The target was a bacterial type II toxin-antitoxin system HicB family antitoxin.

Target sequence: MKKVQVIIEKNDDGLWGRIPEYPSVFTYGKTMSEVESNAIIALQLYFEELPLEWNDIEIELLMDLEQFFKINDYINVTKLARRVGINTSLLRQYARGIKYPGVRQVAKIEAGLRDIGEELVKTQLLGRPVRI

Starting antibody Fv, each chain numbered sequentially: VH: EVQLLESGGGLVQPGGSLRLSCAASGFTINNYMFSWVRQAPGKGLEWVSAINNPVGIIYYADSVKGRFTISRDNSKNTLYLQMNSLRAEDTAVYYCARSLGWGPDTLNLWGRGTLVTVSS VL: QSVLTQPPSVSAAPGQKVTISCSGSSSNTGRFVVSWYQQLPGTAPKLLIYDNNKRRSGIPDRFSGSKSGTSATLGITGLQTGDEADYYCGTLIYSTRTAVFGGGTKLTVL

Predicted starting complex, target first:
Amino acid sequence: MKKVQVIIEKNDDGLWGRIPEYPSVFTYGKTMSEVESNAIIALQLYFEELPLEWNDIEIELLMDLEQFFKINDYINVTKLARRVGINTSLLRQYARGIKYPGVRQVAKIEAGLRDIGEELVKTQLLGRPVRI
Amino acid sequence: EVQLLESGGGLVQPGGSLRLSCAASGFTINNYMFSWVRQAPGKGLEWVSAINNPVGIIYYADSVKGRFTISRDNSKNTLYLQMNSLRAEDTAVYYCARSLGWGPDTLNLWGRGTLVTVSS
Amino acid sequence: QSVLTQPPSVSAAPGQKVTISCSGSSSNTGRFVVSWYQQLPGTAPKLLIYDNNKRRSGIPDRFSGSKSGTSATLGITGLQTGDEADYYCGTLIYSTRTAVFGGGTKLTVL
Repeated sequence: MKKVQVIIEKNDDGLWGRIPEYPSVFTYGKTMSEVESNAIIALQLYFEELPLEWNDIEIELLMDLEQFFKINDYINVTKLARRVGINTSLLRQYARGIKYPGVRQVAKIEAGLRDIGEELVKTQLLGRPVRI
Repeated sequence: EVQLLESGGGLVQPGGSLRLSCAASGFTINNYMFSWVRQAPGKGLEWVSAINNPVGIIYYADSVKGRFTISRDNSKNTLYLQMNSLRAEDTAVYYCARSLGWGPDTLNLWGRGTLVTVSS
Repeated sequence: QSVLTQPPSVSAAPGQKVTISCSGSSSNTGRFVVSWYQQLPGTAPKLLIYDNNKRRSGIPDRFSGSKSGTSATLGITGLQTGDEADYYCGTLIYSTRTAVFGGGTKLTVL
């Protein structure tokens, strides 16, 4: 299993990624899923002269917190900080790229995001209020 | 065998227009990134324009922005460079090239070039 | 002029070694990625080296590339008369995702 890391940034055109291991290879997409599949295509073309088995490549999409909040701009940074238990001023600094979290802070933020995601997956919506 | 073949070069007056074609054979252009690179007589290489064909993202050198337009027609397996408002300094052999992967600086397949001469 | 600086010419005898330098005049450290091209007289350029030091399939191992900071070097050992050509370095401009070439180096084999 070959793991290839792709570092994601948001720009005006959508999402783009660079591949540190293969610096001349880029990927693009409107969604994270498109970025991933396009990375595989670009890598296939990069290795054209030395064939590579596709089912042996795993794409790992990575982003810093500034890019994370640019991509997920519907997330209120202050409210997320409270939910996760991180100082609100500190998380705002991470979101602006002024400071960078350590491994423990990253793990804490990721765990909080995972918990929120699990709650959202369980959500069922009514189109109208239920009345007695 | 895989090839790129440029055509459409020739003599044109300043302010005129030309359309260059780059026909691909032995492969389809759909998933590749392509560039136009030019070389004035006795001079070095100058990168001009690129298109990432599957996503349609297009790049231009500052020297040609607003005057040149890169495009493709996947059904004809052909790339184009529309050159408008031509100047004497645009005189060059124009090469079409395909990238190794989607990197603009890793041009691994080149055509033979087509000469554009801009002169009164 | 080019943002990449190459010597205009180099020469050496058959069988000898030569190096061709490529220096960035301004660049982002850690993002200087170099490719090398050979252009034989009257022909299109050919990619020799990419990603600083990776040799294209079919290129003899007497061609090599290396990089230190914003300086890159193409090395050619065992020079042959058929190596007489113009050599260009090229680099990726990360911020615009575009490319630029050096001014070229004429190699003469005497």

All structures were predicted, and every binding outcome was computed from them rather than measured.

The first candidate combined heavy Y32I, heavy T106I and light S57D, which greatly weakened predicted affinity relative to the starting design, the initial reference. Heavy Tyr32 had rested against target Leu45 and heavy Thr106 against target Ser24, while light Ser57 had grazed target Glu49. No reliable pose emerged, and no single change could be blamed.

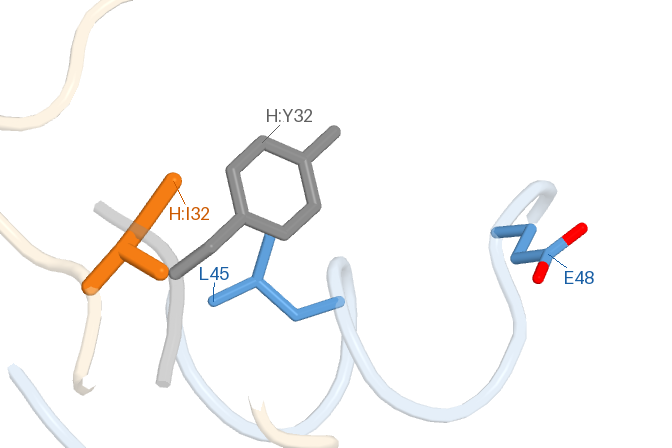
Heavy Y32I beside target Leu45 and Glu48, with the old side chain gray, the new one orange and target residues blue. Dashes in these pictures mark polar contacts in a single prediction; the text goes by what most predictions agree on, which may be fewer bonds.

Upon heavy R98Q, G103R and D105S, the complex was predicted to form far less readily. Heavy Gly103, in CDR-H3, had shared a main-chain hydrogen bond with target Ser24. Arginine may have been too large for so close an approach, although the candidate could not be placed with confidence.

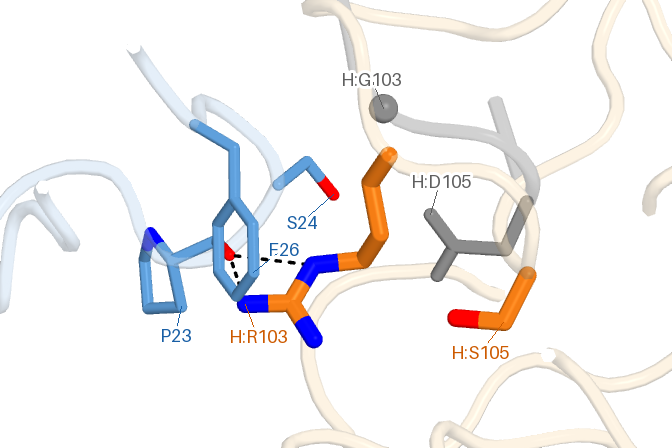
Heavy G103R and D105S with target Pro23, Ser24 and Phe26.

When heavy G103P, T106V and N108S were introduced, the prediction was much looser binding. Again the pose was uncertain. Proline lacks an amide hydrogen and restricts the backbone, so it may have disrupted the pairing with target Ser24, a residue heavy Thr106 had also touched.

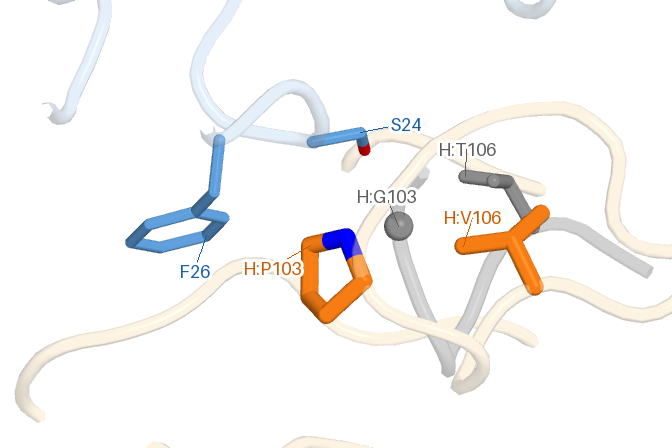
Heavy G103P and T106V near target Ser24 and Phe26.

With heavy M33Q, the modelled association seemed to improve. Methionine had made no lasting contact, whereas glutamine brushed target Tyr28, and heavy Gly101 gained a main-chain hydrogen bond with target Phe26. The benefit may therefore have been indirect, through better seating of CDR-H3 along the target's strand. This candidate became the reference.

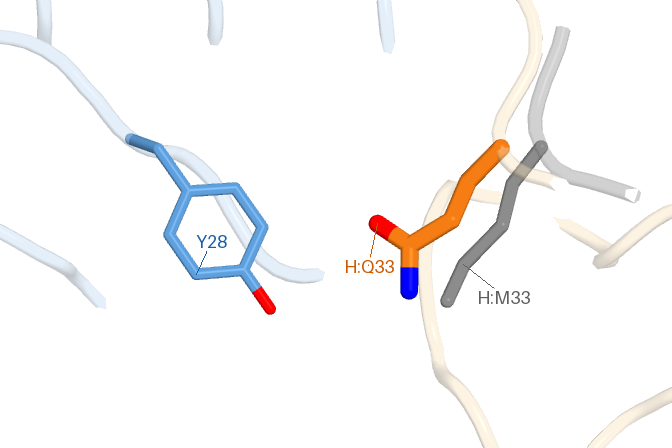
Heavy M33Q beside target Tyr28.

The computed reading of heavy N31L, P54F and D105Y was a probable gain in affinity. Heavy Leu31 lay against target Leu45, whereas asparagine had met target Ile41, now covered by heavy Phe54. Heavy Tyr105 contacted target Phe26 and hydrogen-bonded to the backbone of target Pro23. Neither heavy Pro54 nor Asp105 had held a steady contact, so greater burial of nonpolar surface plausibly helped. All three changes were carried forward.

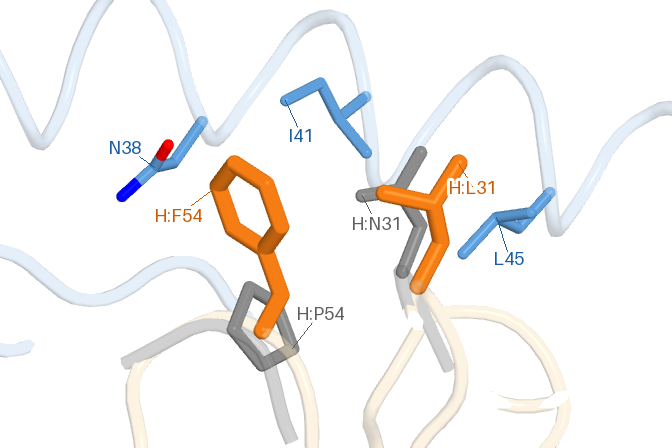
Heavy N31L and P54F with target Asn38, Ile41 and Leu45.

The heavy W102S variant was predicted to bind far worse. Tryptophan had spanned the target's strand residues Phe26, Thr27 and Tyr28 and its helix residues Asn38, Ile41, Ala42 and Leu45. Serine kept only the packing against Ala42, adding a hydrogen bond to the Phe26 backbone. Heavy Gly101, Gly103 and Tyr105 all lost hydrogen bonds, suggesting that the indole anchored the whole loop.

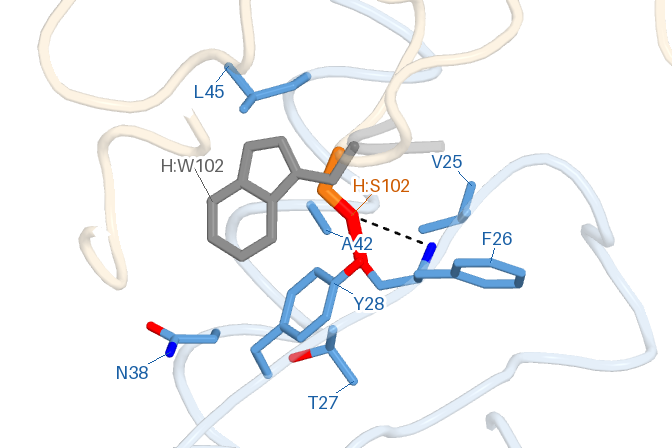
Heavy W102S among target Phe26, Tyr28, Asn38, Ala42 and Leu45.

Heavy F54W and R98T, together with light R97L, sharply weakened predicted affinity. In the reference, heavy Phe54 had covered target Ile41, heavy Arg98 had formed a salt bridge with target Glu48, and light Arg97 had lain against target Asn11 and Trp16. Crowding or lost charge could have contributed, but there was no dependable pose to examine.

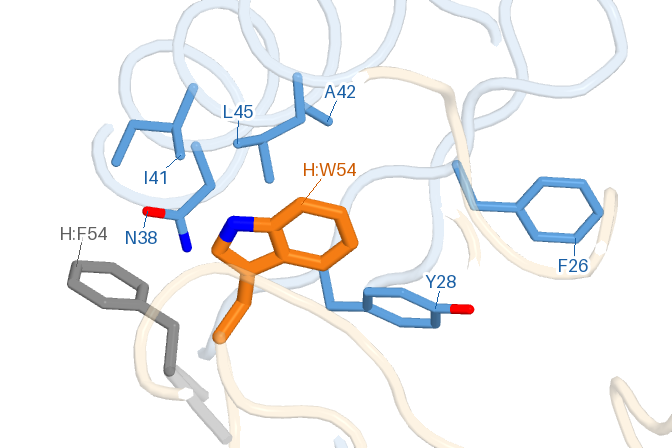
Heavy F54W laid onto the reference pose, with target Tyr28, Asn38, Ile41 and Leu45.

Upon heavy R98K with light Y50L and R97F, the modelled complex formed less readily. Lysine kept the charge but lost the salt bridge to target Glu48. Light Leu50 still met target Tyr46, and light Phe97 reached target Trp16, Phe26 and Tyr28. Meanwhile, heavy Gly101 and Trp102 lost their hold on Phe26, so the new aromatic contacts may have come at the expense of CDR-H3.

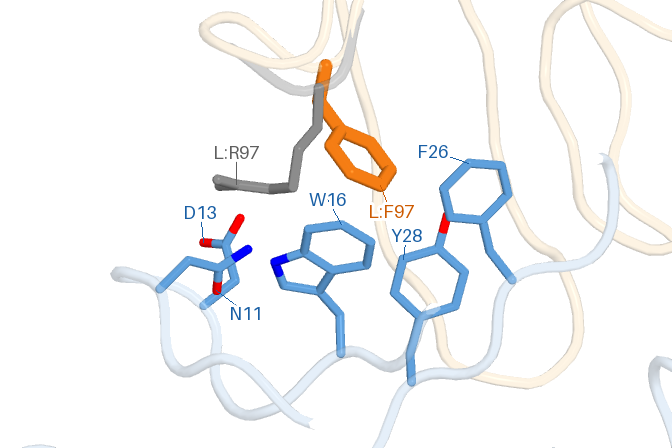
Light R97F with target Asn11, Trp16, Phe26 and Tyr28.

Introducing heavy I57T alone gave looser predicted binding. Isoleucine had leaned on target Tyr28, while the smaller, more polar threonine found no steady partner, and light Arg97 lost contact with target Asn11. The tyrosine ring apparently favored a hydrocarbon neighbor.

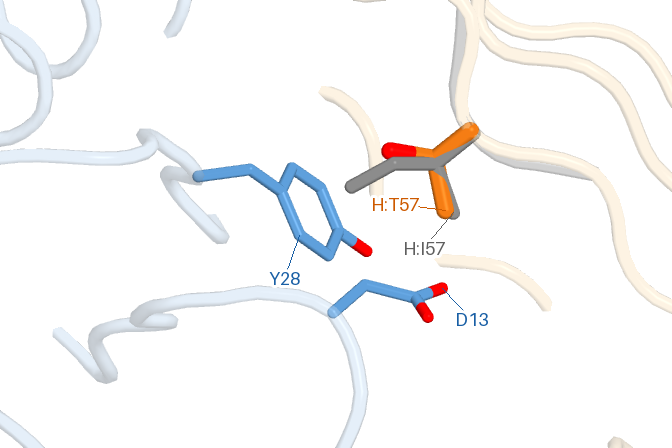
Heavy I57T near target Asp13 and Tyr28.

With heavy I57V, the computed association seemed to deteriorate. Valine still touched target Tyr28, so the contacts did not explain the loss. Taken with threonine, it suggested that isoleucine's extra carbon mattered.

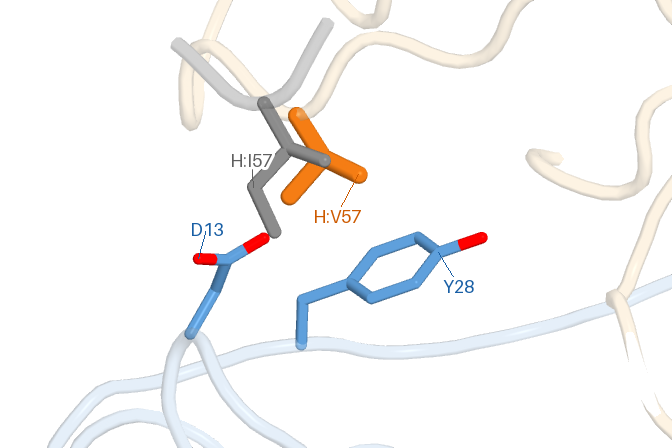
Heavy I57V near target Asp13 and Tyr28.

For light Y50D, the prediction read as probably no real difference in affinity. This framework position exchanged packing against target Tyr46 for hydrogen bonds to target Ser24 and Tyr46. Light Asp51 and Lys54 lost their own bonds to Tyr46, the lysine turning to the backbone of target Glu21. Gains and losses apparently cancelled, and the change was not kept.

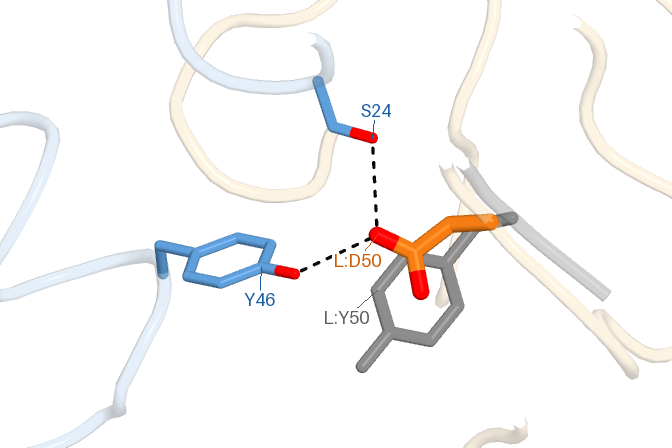
Light Y50D with target Ser24 and Tyr46.

The variant bearing heavy I57V, heavy G103L and light V33F was expected to bind far worse. Heavy Leu103 pressed against target Ser24 and Phe26 without glycine's main-chain bond. Heavy Gly101 also lost its bond, and heavy Trp102 its packing with target Phe26 and Tyr28, although light Tyr94 gained contact with Phe26. The other changed positions kept their partners. Leucine may have displaced the loop, but I57V had already been unfavorable alone.

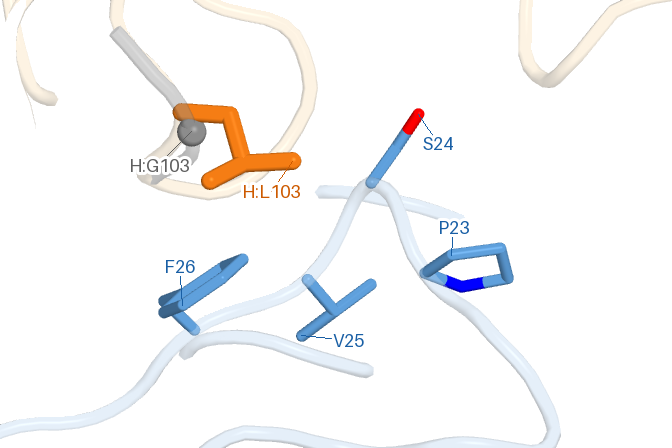
Heavy G103L beside target Pro23, Ser24, Val25 and Phe26.

Heavy Y59I and L100S, combined with light K54N, greatly weakened computed affinity. Heavy Leu100 had nestled against target Tyr46, which serine only skimmed, and light Asn54 lacked lysine's hydrogen bond to the same tyrosine. Heavy position 59 lost marginal contacts with target Asp13 and Tyr28. The double loss at Tyr46 offered the likeliest explanation.

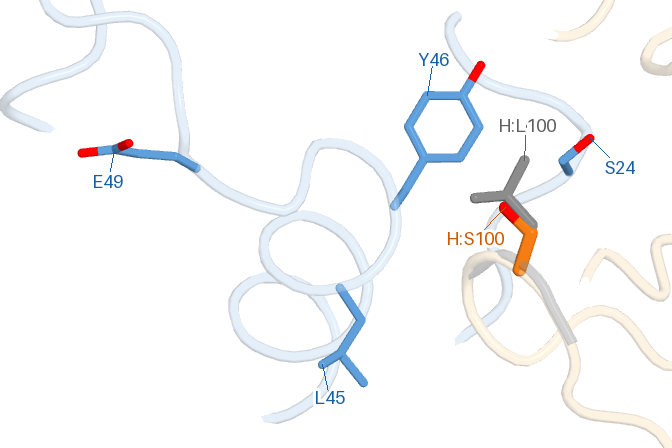
Heavy L100S with target Ser24, Leu45, Tyr46 and Glu49.

Upon light D51N, the complex was predicted to form less readily. Asparagine preserved the hydrogen bonds to target Ser24 but not the one to target Tyr46. The bonds from heavy Thr106 to Ser24 and from light Lys54 to Tyr46 also disappeared. Since the two side chains are alike in size, the carboxylate probably organized this polar network.

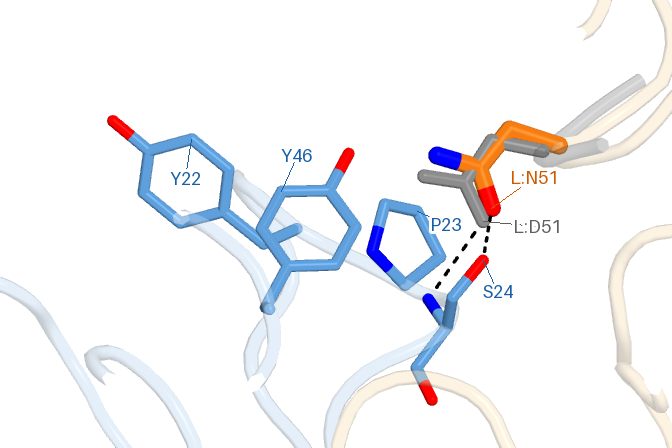
Light D51N among target Tyr22, Pro23, Ser24 and Tyr46.

When heavy Q33N, heavy G103Y and light K54L were introduced, much looser binding was predicted. No trustworthy pose was found. Leucine could not reproduce lysine's hydrogen bond to target Tyr46, and a tyrosine may have crowded the backbone pairing at target Ser24, but the effects could not be separated.

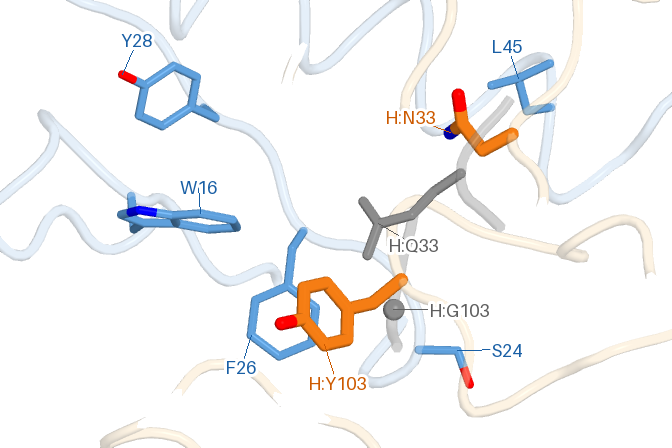
Heavy G103Y and Q33N with target Ser24, Phe26 and Tyr28.

With light R97G, the modelled association appeared to worsen. Glycine gave up the contacts with target Asn11 and Trp16, and elsewhere light Lys54 lost its bond to target Tyr46. Arginine's long chain and flat guanidinium group presumably suited the tryptophan ring.

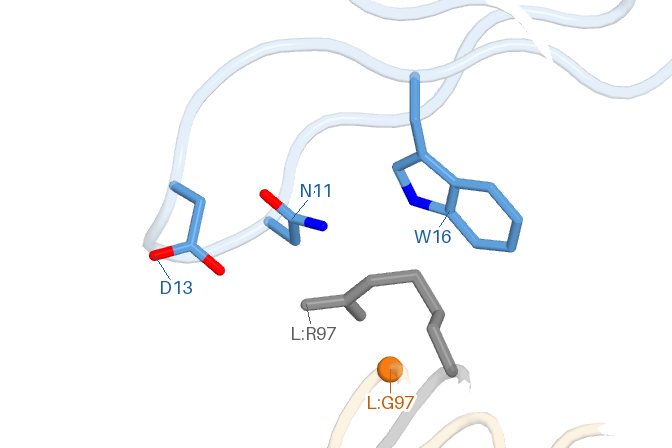
Light R97G near target Asn11, Asp13 and Trp16.

The reading of heavy G103S with light T29V and F32L was a probable gain in predicted affinity. Heavy Ser103 retained the main-chain bond to target Ser24 and added packing against Ser24 and target Phe26. Light position 29 remained without steady contact, light Leu32 gave up phenylalanine's contact with target Trp16, and heavy Tyr105 lost its bond to target Pro23. Serine may have been small enough to fill space without moving the loop, although its effect was not isolated. All three changes were kept.

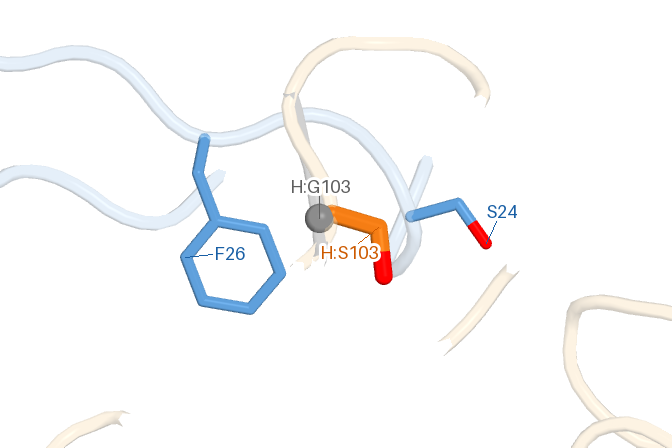
Heavy G103S beside target Ser24 and Phe26.

That candidate was the best overall, with far better predicted binding than the start. It carried heavy N31L, M33Q, P54F, G103S and D105Y, and light T29V and F32L.

Final sequence: VH: EVQLLESGGGLVQPGGSLRLSCAASGFTINLYQFSWVRQAPGKGLEWVSAINNFVGIIYYADSVKGRFTISRDNSKNTLYLQMNSLRAEDTAVYYCARSLGWSPYTLNLWGRGTLVTVSS VL: QSVLTQPPSVSAAPGQKVTISCSGSSSNVGRLVVSWYQQLPGTAPKLLIYDNNKRRSGIPDRFSGSKSGTSATLGITGLQTGDEADYYCGTLIYSTRTAVFGGGTKLTVL

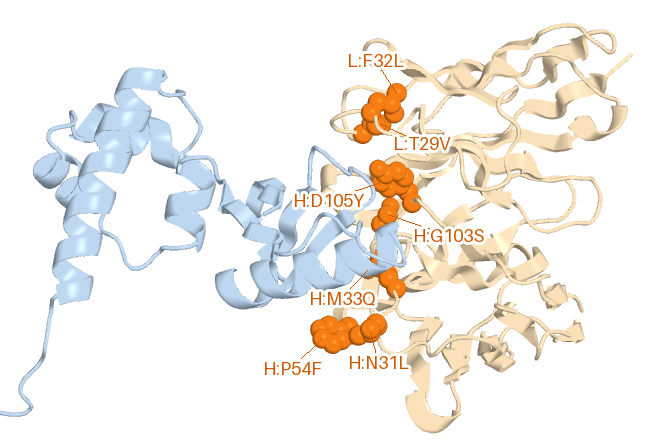
The final complex, with the target pale blue, the binder pale orange and side chains that differ from the start as orange spheres.

The predictions favored a large aromatic anchor, heavy Trp102, bridging the target's strand and helix, flanked by small residues at heavy 101 and 103 whose backbones paired with target Phe26 and Ser24. Around it, the preferred designs supplied hydrophobic cover: heavy Leu31 and Tyr32 on target Leu45, heavy Phe54 on target Ile41, heavy Ile57 on target Tyr28, heavy Leu100 on target Tyr46 and heavy Tyr105 on target Phe26. Glutamine was preferred to methionine at heavy 33. Light Asp51 provided a carboxylate for target Ser24 and Tyr46, supported by light Lys54, while light Tyr94 and Arg97 covered target Trp16. Light position 50 accepted either tyrosine or aspartate.

The predictions disfavored shrinking heavy Trp102, heavy Ile57 or light Arg97, and neutralizing light Asp51. Candidates with proline or a bulky residue at heavy 103, or without heavy Arg98, also fared poorly, though those changes were only seen alongside others.